# Nanobody substitutions against a bacterial toxin

The target is the toxin component of a bacterial toxin-antitoxin system.

Target sequence: MEFVFDPLKSDSSLAKHGIDFLAAQQLWNDSELLELPARTTGEPRSLVIGRIGLKHWSAVITYRDQSIRLISVRRSRPEEVELYEQF

Starting nanobody, numbered sequentially along the chain: QVQLAETGGGLVQPGGARTLSCAASESISNFIIIGWYRQAPGKPRELVAEIVDEDIIIYGDSLKGRFTISRDNAANTVNLQMNNLAPEDTALYYCNAHLLRGGEWVEYWGQGTQVTVSS

Folding the sequences together gives this model.
Amino acid sequence: MEFVFDPLKSDSSLAKHGIDFLAAQQLWNDSELLELPARTTGEPRSLVIGRIGLKHWSAVITYRDQSIRLISVRRSRPEEVELYEQF
Amino acid sequence: QVQLAETGGGLVQPGGARTLSCAASESISNFIIIGWYRQAPGKPRELVAEIVDEDIIIYGDSLKGRFTISRDNAANTVNLQMNNLAPEDTALYYCNAHLLRGGEWVEYWGQGTQVTVSS
């Protein structure tokens, strides 16, 4: 699995949210990772919710051919954690 | 039910500027994504700009740095500043937002506001 991302947005995420997009790839080691695809008339988006260690993180992504493009990553909101834990 | 209301459209001369505003019926901080799309006659709807997770900004490919999206938390609006407008920017401009509600990723659209760049 290949990941792509904007390095400047990754640096901003580290500064603002405490995780860069390289570290955020560890979400895909979570066997319980939850993906919620959005329907849109524009570019497809998915919200993924998962764990790295004891912390829950949420990422907005899109698929590019065989790659995952990371758009944003942040700590999961309470409602996202609740949804993740129902599975 | 989220309501999105666009304002600021109208007729503008080539080279002109215009600011569009999208007002939301609930706090804009609740959205995972909020931004702008446009649709010219006979063309598919295309992304103009969006804000993801409050601080990640994505612009559509064809805007050449002429458009700027920003949030105004005091007004609870997401604004699109459009500069150096050209006839190809003529379109219906839509506000678009996404949030997680009731365990679902939900998308909302505004009614749209027309921007017409006269030749």
């Amino acid at each position: 699995m290949e990941f792509v991302f904007d390095p400047l947005k990754s640096d901003s995420s580290l500064a603002k949210h405490g995780i860069d997009f390289l570290a955020a790839q560890q979400l895909w080691n979570d066997s319980e990772l939850l993906e919620l695809p959005a329907r849109t008339t524009g570019e497809p988006r998915s919200l993924v919710i998962g764990r790295i260690g004891l912390k829950h993180w949420s990422a907005v992504i899109t698929y590019r051919d065989q790659s995952i493009r990371l758009i944003s990553v942040r700590r999961s909101r309470p409602e996202e954690v609740e949804l993740y834990e129902q599975f | 039910q989220v309501q999105l209301a666009e304002t600021g459209g109208g007729l503008v001369q080539p080279g002109g500027a215009r600011t569009l505003s999208c007002a939301a019926s609930e706090s804009i901080s609740n959205f995972i994504i909020i931004g702008w799309y446009r649709q010219a006659p006979g063309k598919p709807r295309e992304l103009v700009a969006e804000i993801v997770d409050e601080d990640i900004i994505i612009y559509g490919d064809s805007l050449k740095g002429r458009f700027t999206i920003s949030r105004d938390n005091a007004a609870n609006t997401v604004n699109l500043q459009m500069n150096n407008l050209a006839p190809e920017d003529t379109a219906l401009y839509y506000c678009n937002a996404h949030l997680l509600r009731g365990g679902e990723w939900v998308e909302y659209w505004g009614q749209g506001t027309q921007v017409t760049v006269s030749s």

All structures and binding changes here are computed predictions, not experimental observations.

## 1. Ile57Leu and Ile58Glu

What happens when these neighbouring CDR2 isoleucines become leucine and glutamate?

Prediction: The pair improves binding, and this mutant becomes the parent sequence. Glu58 still packs against the target's Ile71 but adds salt bridges to its Lys9 and Arg69, while Leu57 keeps the backbone hydrogen bond to Lys9. The new charge pairing is the likely explanation, although neither substitution is tested alone.

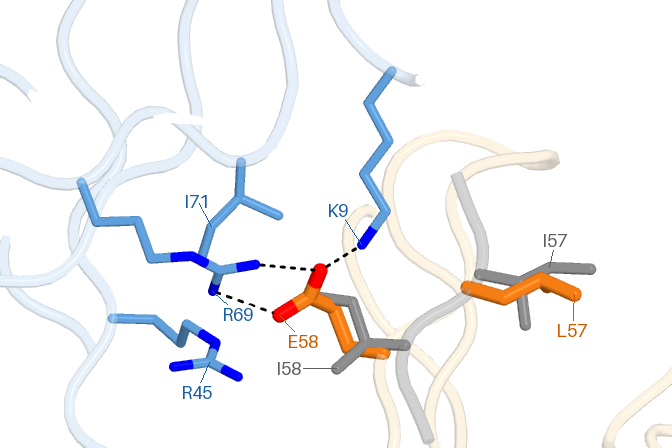
Ile57Leu and Ile58Glu, with old side chains in gray, new ones in orange, and target Lys9, Arg45, Arg69 and Ile71 in blue. Dashes in these pictures mark polar contacts in a single prediction; the text counts only contacts that most of the models share.

## 2. Leu57Gln

Does it matter if this CDR2 side chain turns polar?

Prediction: Binding is essentially unchanged, so Leu57 stays. Both residues hydrogen-bond to the target's Lys9 through their backbone, which probably explains the tolerance.

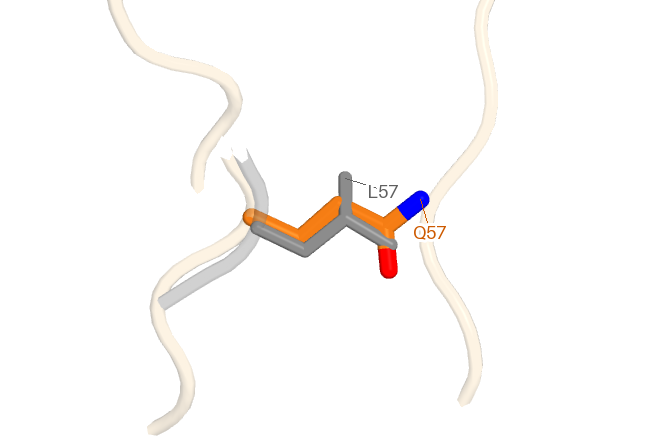
Leu57Gln, with no target residue near enough to draw.

## 3. Ile32Val and Glu50Lys

How does a smaller CDR1 residue combine with a charge reversal in CDR2?

Prediction: Binding is severely impaired. Glu50 forms a salt bridge with the target's Arg45, whereas Lys50 sets a positive charge beside it. The nanobody's framework Tyr37 also loses contact with target Gly42 and Glu43. Residue 32 only grazes the target in either form, so the charge reversal is the likelier cause.

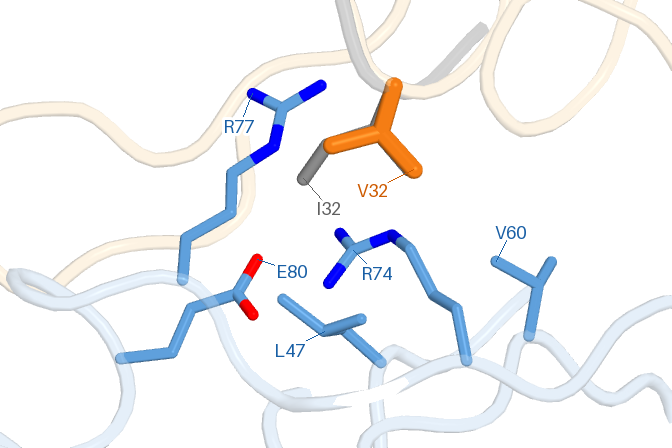
Ile32Val amid target Leu47, Val60, Arg74, Arg77 and Glu80.

## 4. Ser29Asn and Glu50Tyr

What about asparagine in CDR1 with a neutral aromatic residue in CDR2?

Prediction: This mutant is also expected to impair binding greatly. Tyr50 hydrogen-bonds to the target's Arg45 and packs against it, but the salt bridge is gone, as are the nanobody's Tyr37 contacts. Residue 29 remains at the fringe, near target Arg77. The comparison suggests that merely avoiding repulsion at position 50 is not enough.

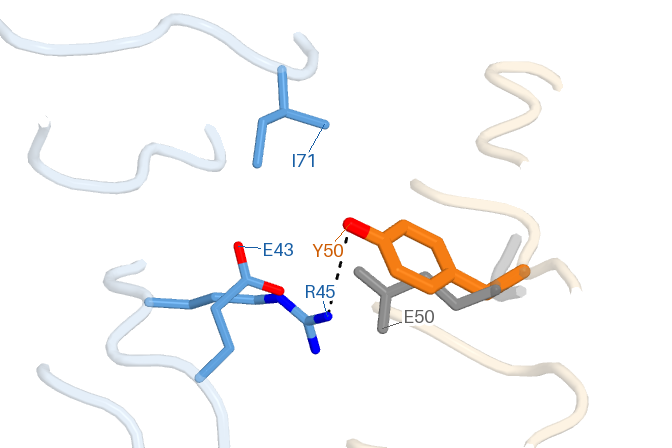
Glu50Tyr with target Glu43, Arg45 and Ile71.

## 5. Gly103Glu

What does adding a side chain at this CDR3 position do?

Prediction: Binding hardly changes, and the parent sequence stands. Glycine only brushes the target's Leu83, while glutamate packs against Leu83 and Phe87. Those hydrophobic residues offer its charge no partner, which may be why the extra contact brings no gain.

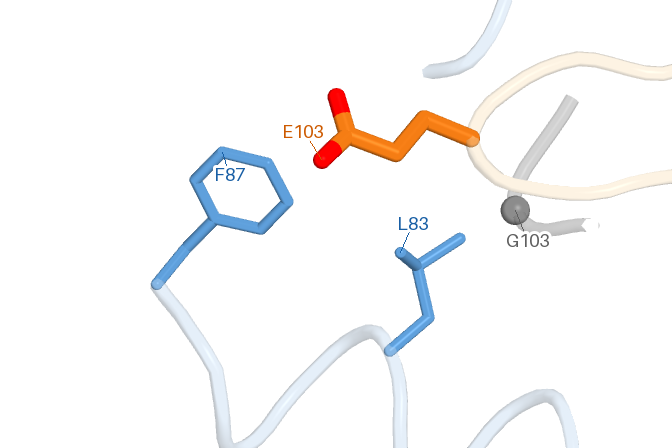
Gly103Glu beside target Leu83 and Phe87.

## 6. Leu100Arg and Gly103Val

How does CDR3 fare with arginine and valine at these positions?

Prediction: Together they impair binding. Leu100 rests against the target's helical Glu80 and Leu83, but Arg100 lies against Leu36 instead and forms no salt bridge. Val103 reaches target Leu36 and Phe87, and the nanobody's Tyr37 again loses its contacts. Losing the leucine's fit on the helix may outweigh the new packing.

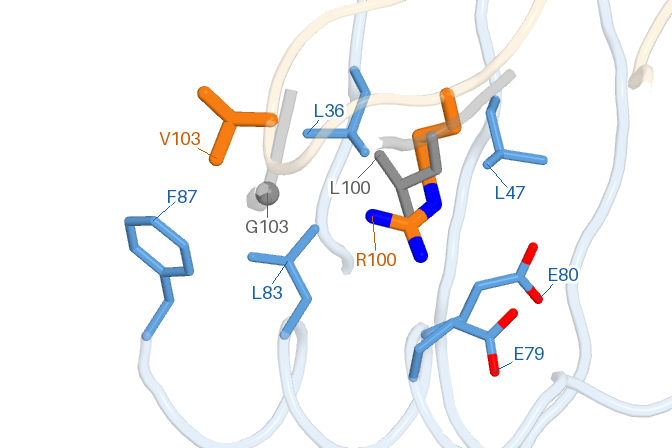
Leu100Arg and Gly103Val with target Leu36, Leu47, Glu79, Glu80, Leu83 and Phe87.

## 7. Leu100His and Glu107Pro

What if CDR3 takes a histidine and a proline?

Prediction: Impaired binding is the modelled result. His100 still meets the target's Leu83 but exchanges Glu80 for Glu79. Pro107 packs against target Arg39 and cannot make the hydrogen bond that Glu107 forms with the Thr41 backbone. The nanobody's Trp109 loses its bond to Thr41 too. Either substitution could be responsible.

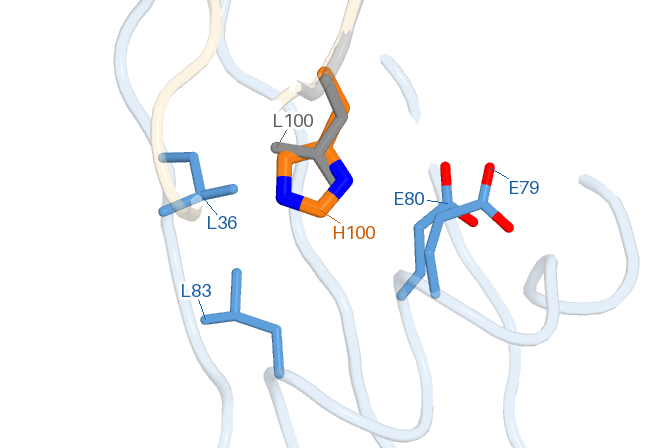
Leu100His with target Leu36, Glu79, Glu80 and Leu83.

## 8. Phe31Met

Does exchanging a ring for a flexible chain in CDR1 matter?

Prediction: The effect on binding is negligible, and Phe31 is retained. Both side chains lie at the edge of the interface, scarcely reaching the target's Arg77, so there is probably little to gain or lose.

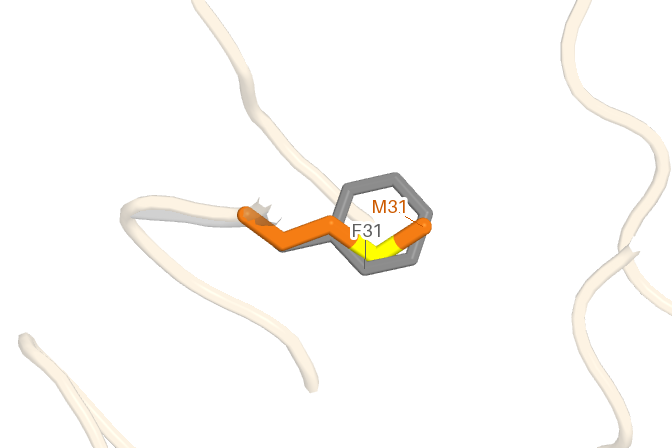
Phe31Met, with no target residue close enough to appear.

## 9. Glu54Asp

What follows from shortening this acidic CDR2 side chain?

Prediction: Binding stays about the same, and so does the parent sequence. The charge is preserved, and neither residue makes more than glancing contact with the target's Arg77.

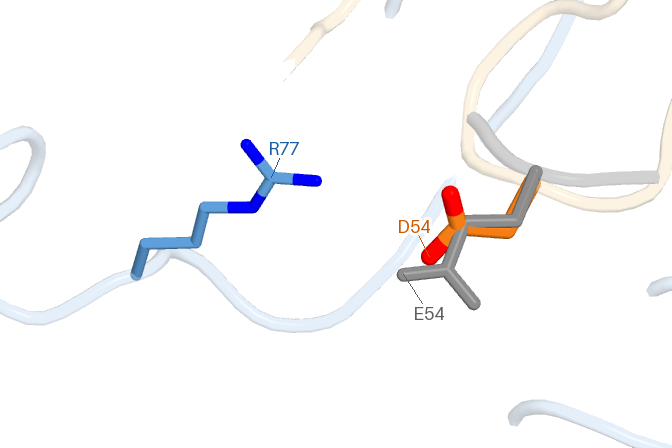
Glu54Asp near target Arg77.

## 10. Trp105Phe

How does a smaller aromatic ring perform at this CDR3 position?

Prediction: The substitution improves binding and joins the parent sequence. Phe105 keeps tryptophan's packing against the target's Ala38, Arg45, Ser46 and Leu47, and adds Leu36. Elsewhere, the nanobody's Ile32 settles against target Leu47 and its Trp109 against Gly42, though its Asp55 loses packing with Lys16. The compact ring may let the surfaces fit more snugly.

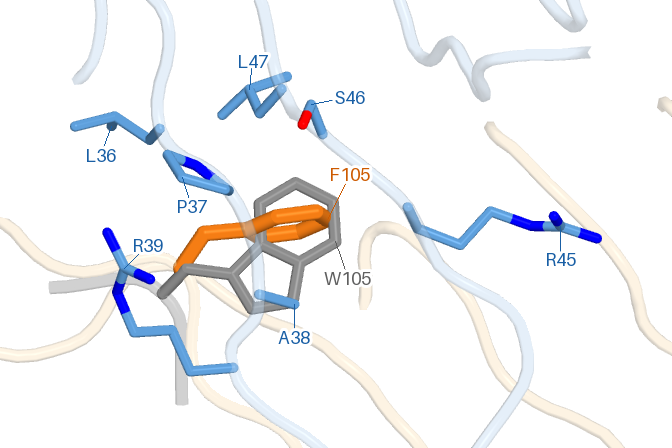
Trp105Phe among target Leu36, Pro37, Ala38, Arg39, Arg45, Ser46 and Leu47.

## 11. Leu57Tyr

What does an aromatic side chain do here in CDR2?

Prediction: Binding neither improves nor suffers appreciably, so the leucine remains. Tyr57 makes the same backbone hydrogen bond to the target's Lys9. As with glutamine, the side chain seems to matter little.

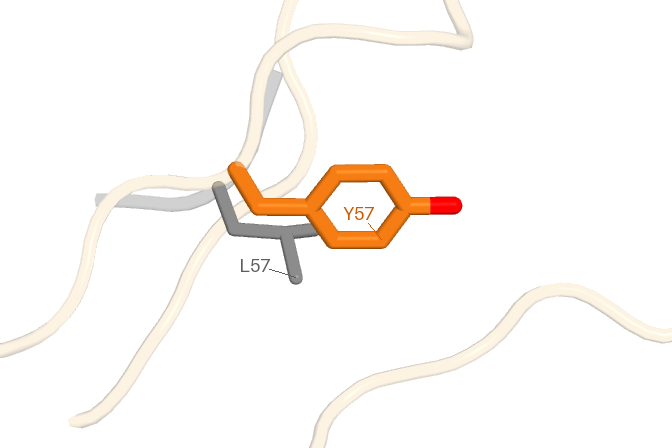
Leu57Tyr, with no target residue within drawing range.

## 12. Ile33Tyr

And what does an aromatic side chain do at position 33 in CDR1?

Prediction: It impairs binding sharply. Tyr33 packs against the target's Arg45, as isoleucine does, but the nanobody's Phe105 loses contact with that arginine, and its Trp109 leaves target Gly42. The ring may disturb neighbouring packing, although these changes do not fully explain so large a loss.

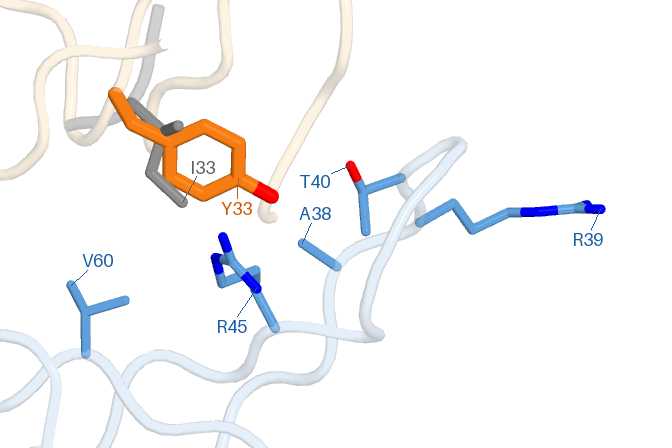
Ile33Tyr with target Ala38, Arg39, Thr40, Arg45 and Val60.

## 13. Ile33Trp and Asp55Gln

What happens with tryptophan in CDR1 and a neutral amide in CDR2?

Prediction: The combination is expected to impair binding. Trp33 spreads across the target's Ala38, Arg45 and Val60, and the CDR1 backbone gains hydrogen bonds to target Arg77. However, Gln55 only packs against target Lys16, where Asp55 forms a salt bridge, and the nanobody's Tyr37 disengages. The blame cannot be divided, but since this mutant loses less than Ile33Tyr, bulk alone seems an incomplete explanation at position 33.

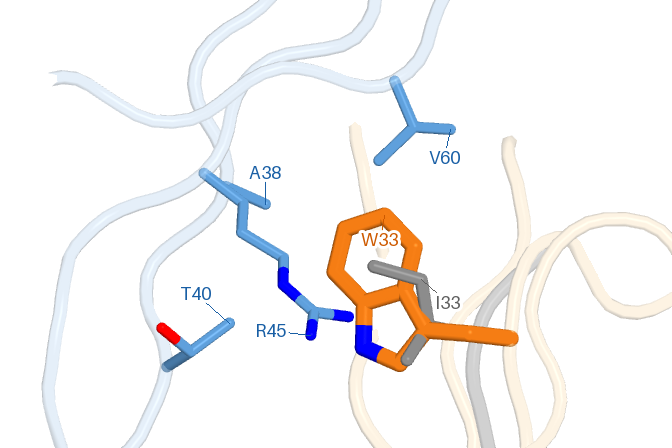
Ile33Trp with target Ala38, Thr40, Arg45 and Val60.

## 14. Ser29Glu

Does a negative charge at this CDR1 position make a difference?

Prediction: Binding is left much as it was, and Ser29 is kept. Glutamate could in principle pair with the target's Arg77, but like serine it makes only marginal contact.

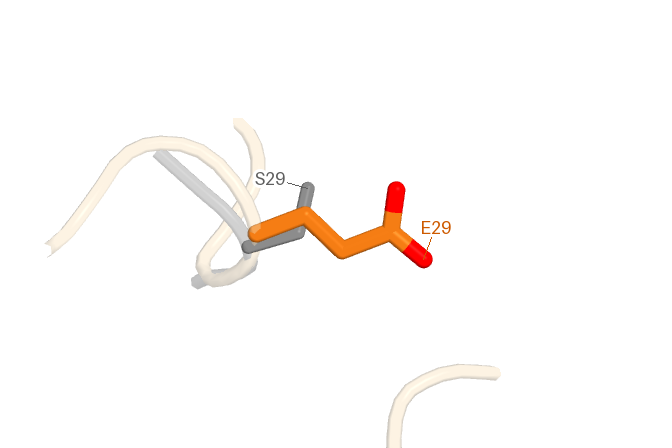
Ser29Glu, with no target residue near enough to show.

## 15. Glu50Ser and Asp53Arg

What if one CDR2 acid becomes neutral and another becomes basic?

Prediction: These substitutions impair binding. Ser50 makes no stable target contact, giving up the salt bridge to Arg45. Asp53 hydrogen-bonds to the target's Ser72 and pairs with its Arg74, whereas Arg53 brings like charge near Arg74 and Arg77. The nanobody's Tyr37 contacts disappear as well. A new salt bridge from Arg53 to target Glu80 apparently cannot compensate.

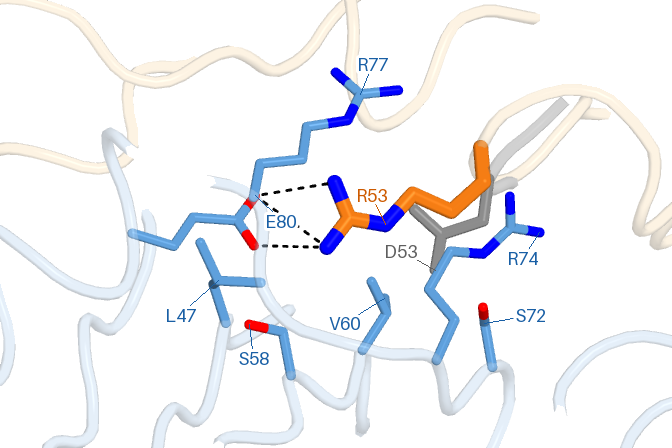
Asp53Arg with target Leu47, Ser58, Val60, Ser72, Arg74, Arg77 and Glu80.

## 16. Gly103Glu

How does this CDR3 substitution behave now that Phe105 is nearby?

Prediction: Once again binding shows no clear change, so Gly103 stays. Glycine skims the target's Leu36 and Leu83, while glutamate packs against Leu83, still without a charged partner.

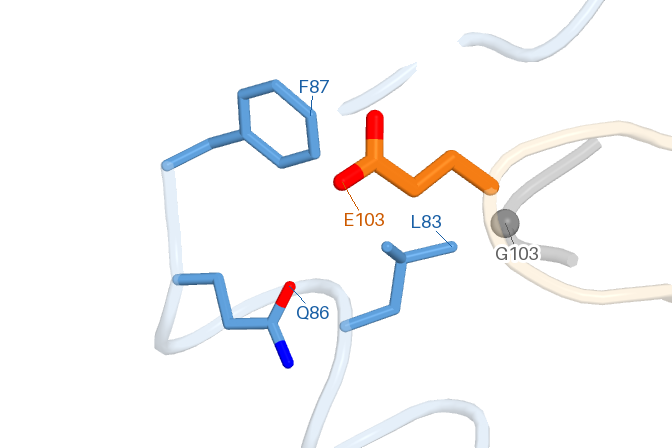
Gly103Glu beside target Leu83, Gln86 and Phe87.

## What does this target want from a binder?

The best design carries Ile57Leu, Ile58Glu and Trp105Phe. It is predicted to bind far better than the starting nanobody, with a confidently modelled interface.

Final sequence: QVQLAETGGGLVQPGGARTLSCAASESISNFIIIGWYRQAPGKPRELVAEIVDEDILEYGDSLKGRFTISRDNAANTVNLQMNNLAPEDTALYYCNAHLLRGGEFVEYWGQGTQVTVSS

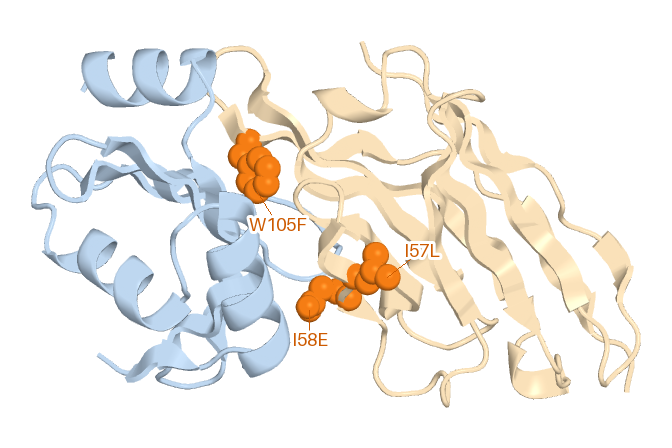
The final complex, with the target in pale blue, the nanobody in pale orange, and side chains that differ from the start as orange spheres.

The predictions favor acidic CDR2 residues facing the target's basic ones: Glu50 with Arg45, Asp53 with Arg74, Asp55 with Lys16, and Glu58 with Lys9 and Arg69. Every mutant lacking Glu50 loses predicted binding, though each carries a second substitution. The evidence for the other acids also comes from paired changes.

Around these charges, the predictions favor compact hydrophobic packing by the nanobody: Phe105 on the target's surface from Leu36 to Leu47, Ile33 on Arg45, and Leu100 on the helix bearing Leu83. The nanobody's Val52 and Ile56 cover target Ile71, while its Tyr37, Glu107 and Trp109 hold the target loop from Thr40 to Glu43.

Nanobody positions 29, 31, 54, 57 and 103 tolerate the single substitutions tried, without predicted benefit. The changes to avoid, by these predictions, are removing the acids that form salt bridges, placing positive charge beside the target's arginines, putting an aromatic ring at position 33, and probably replacing Leu100 with a polar residue.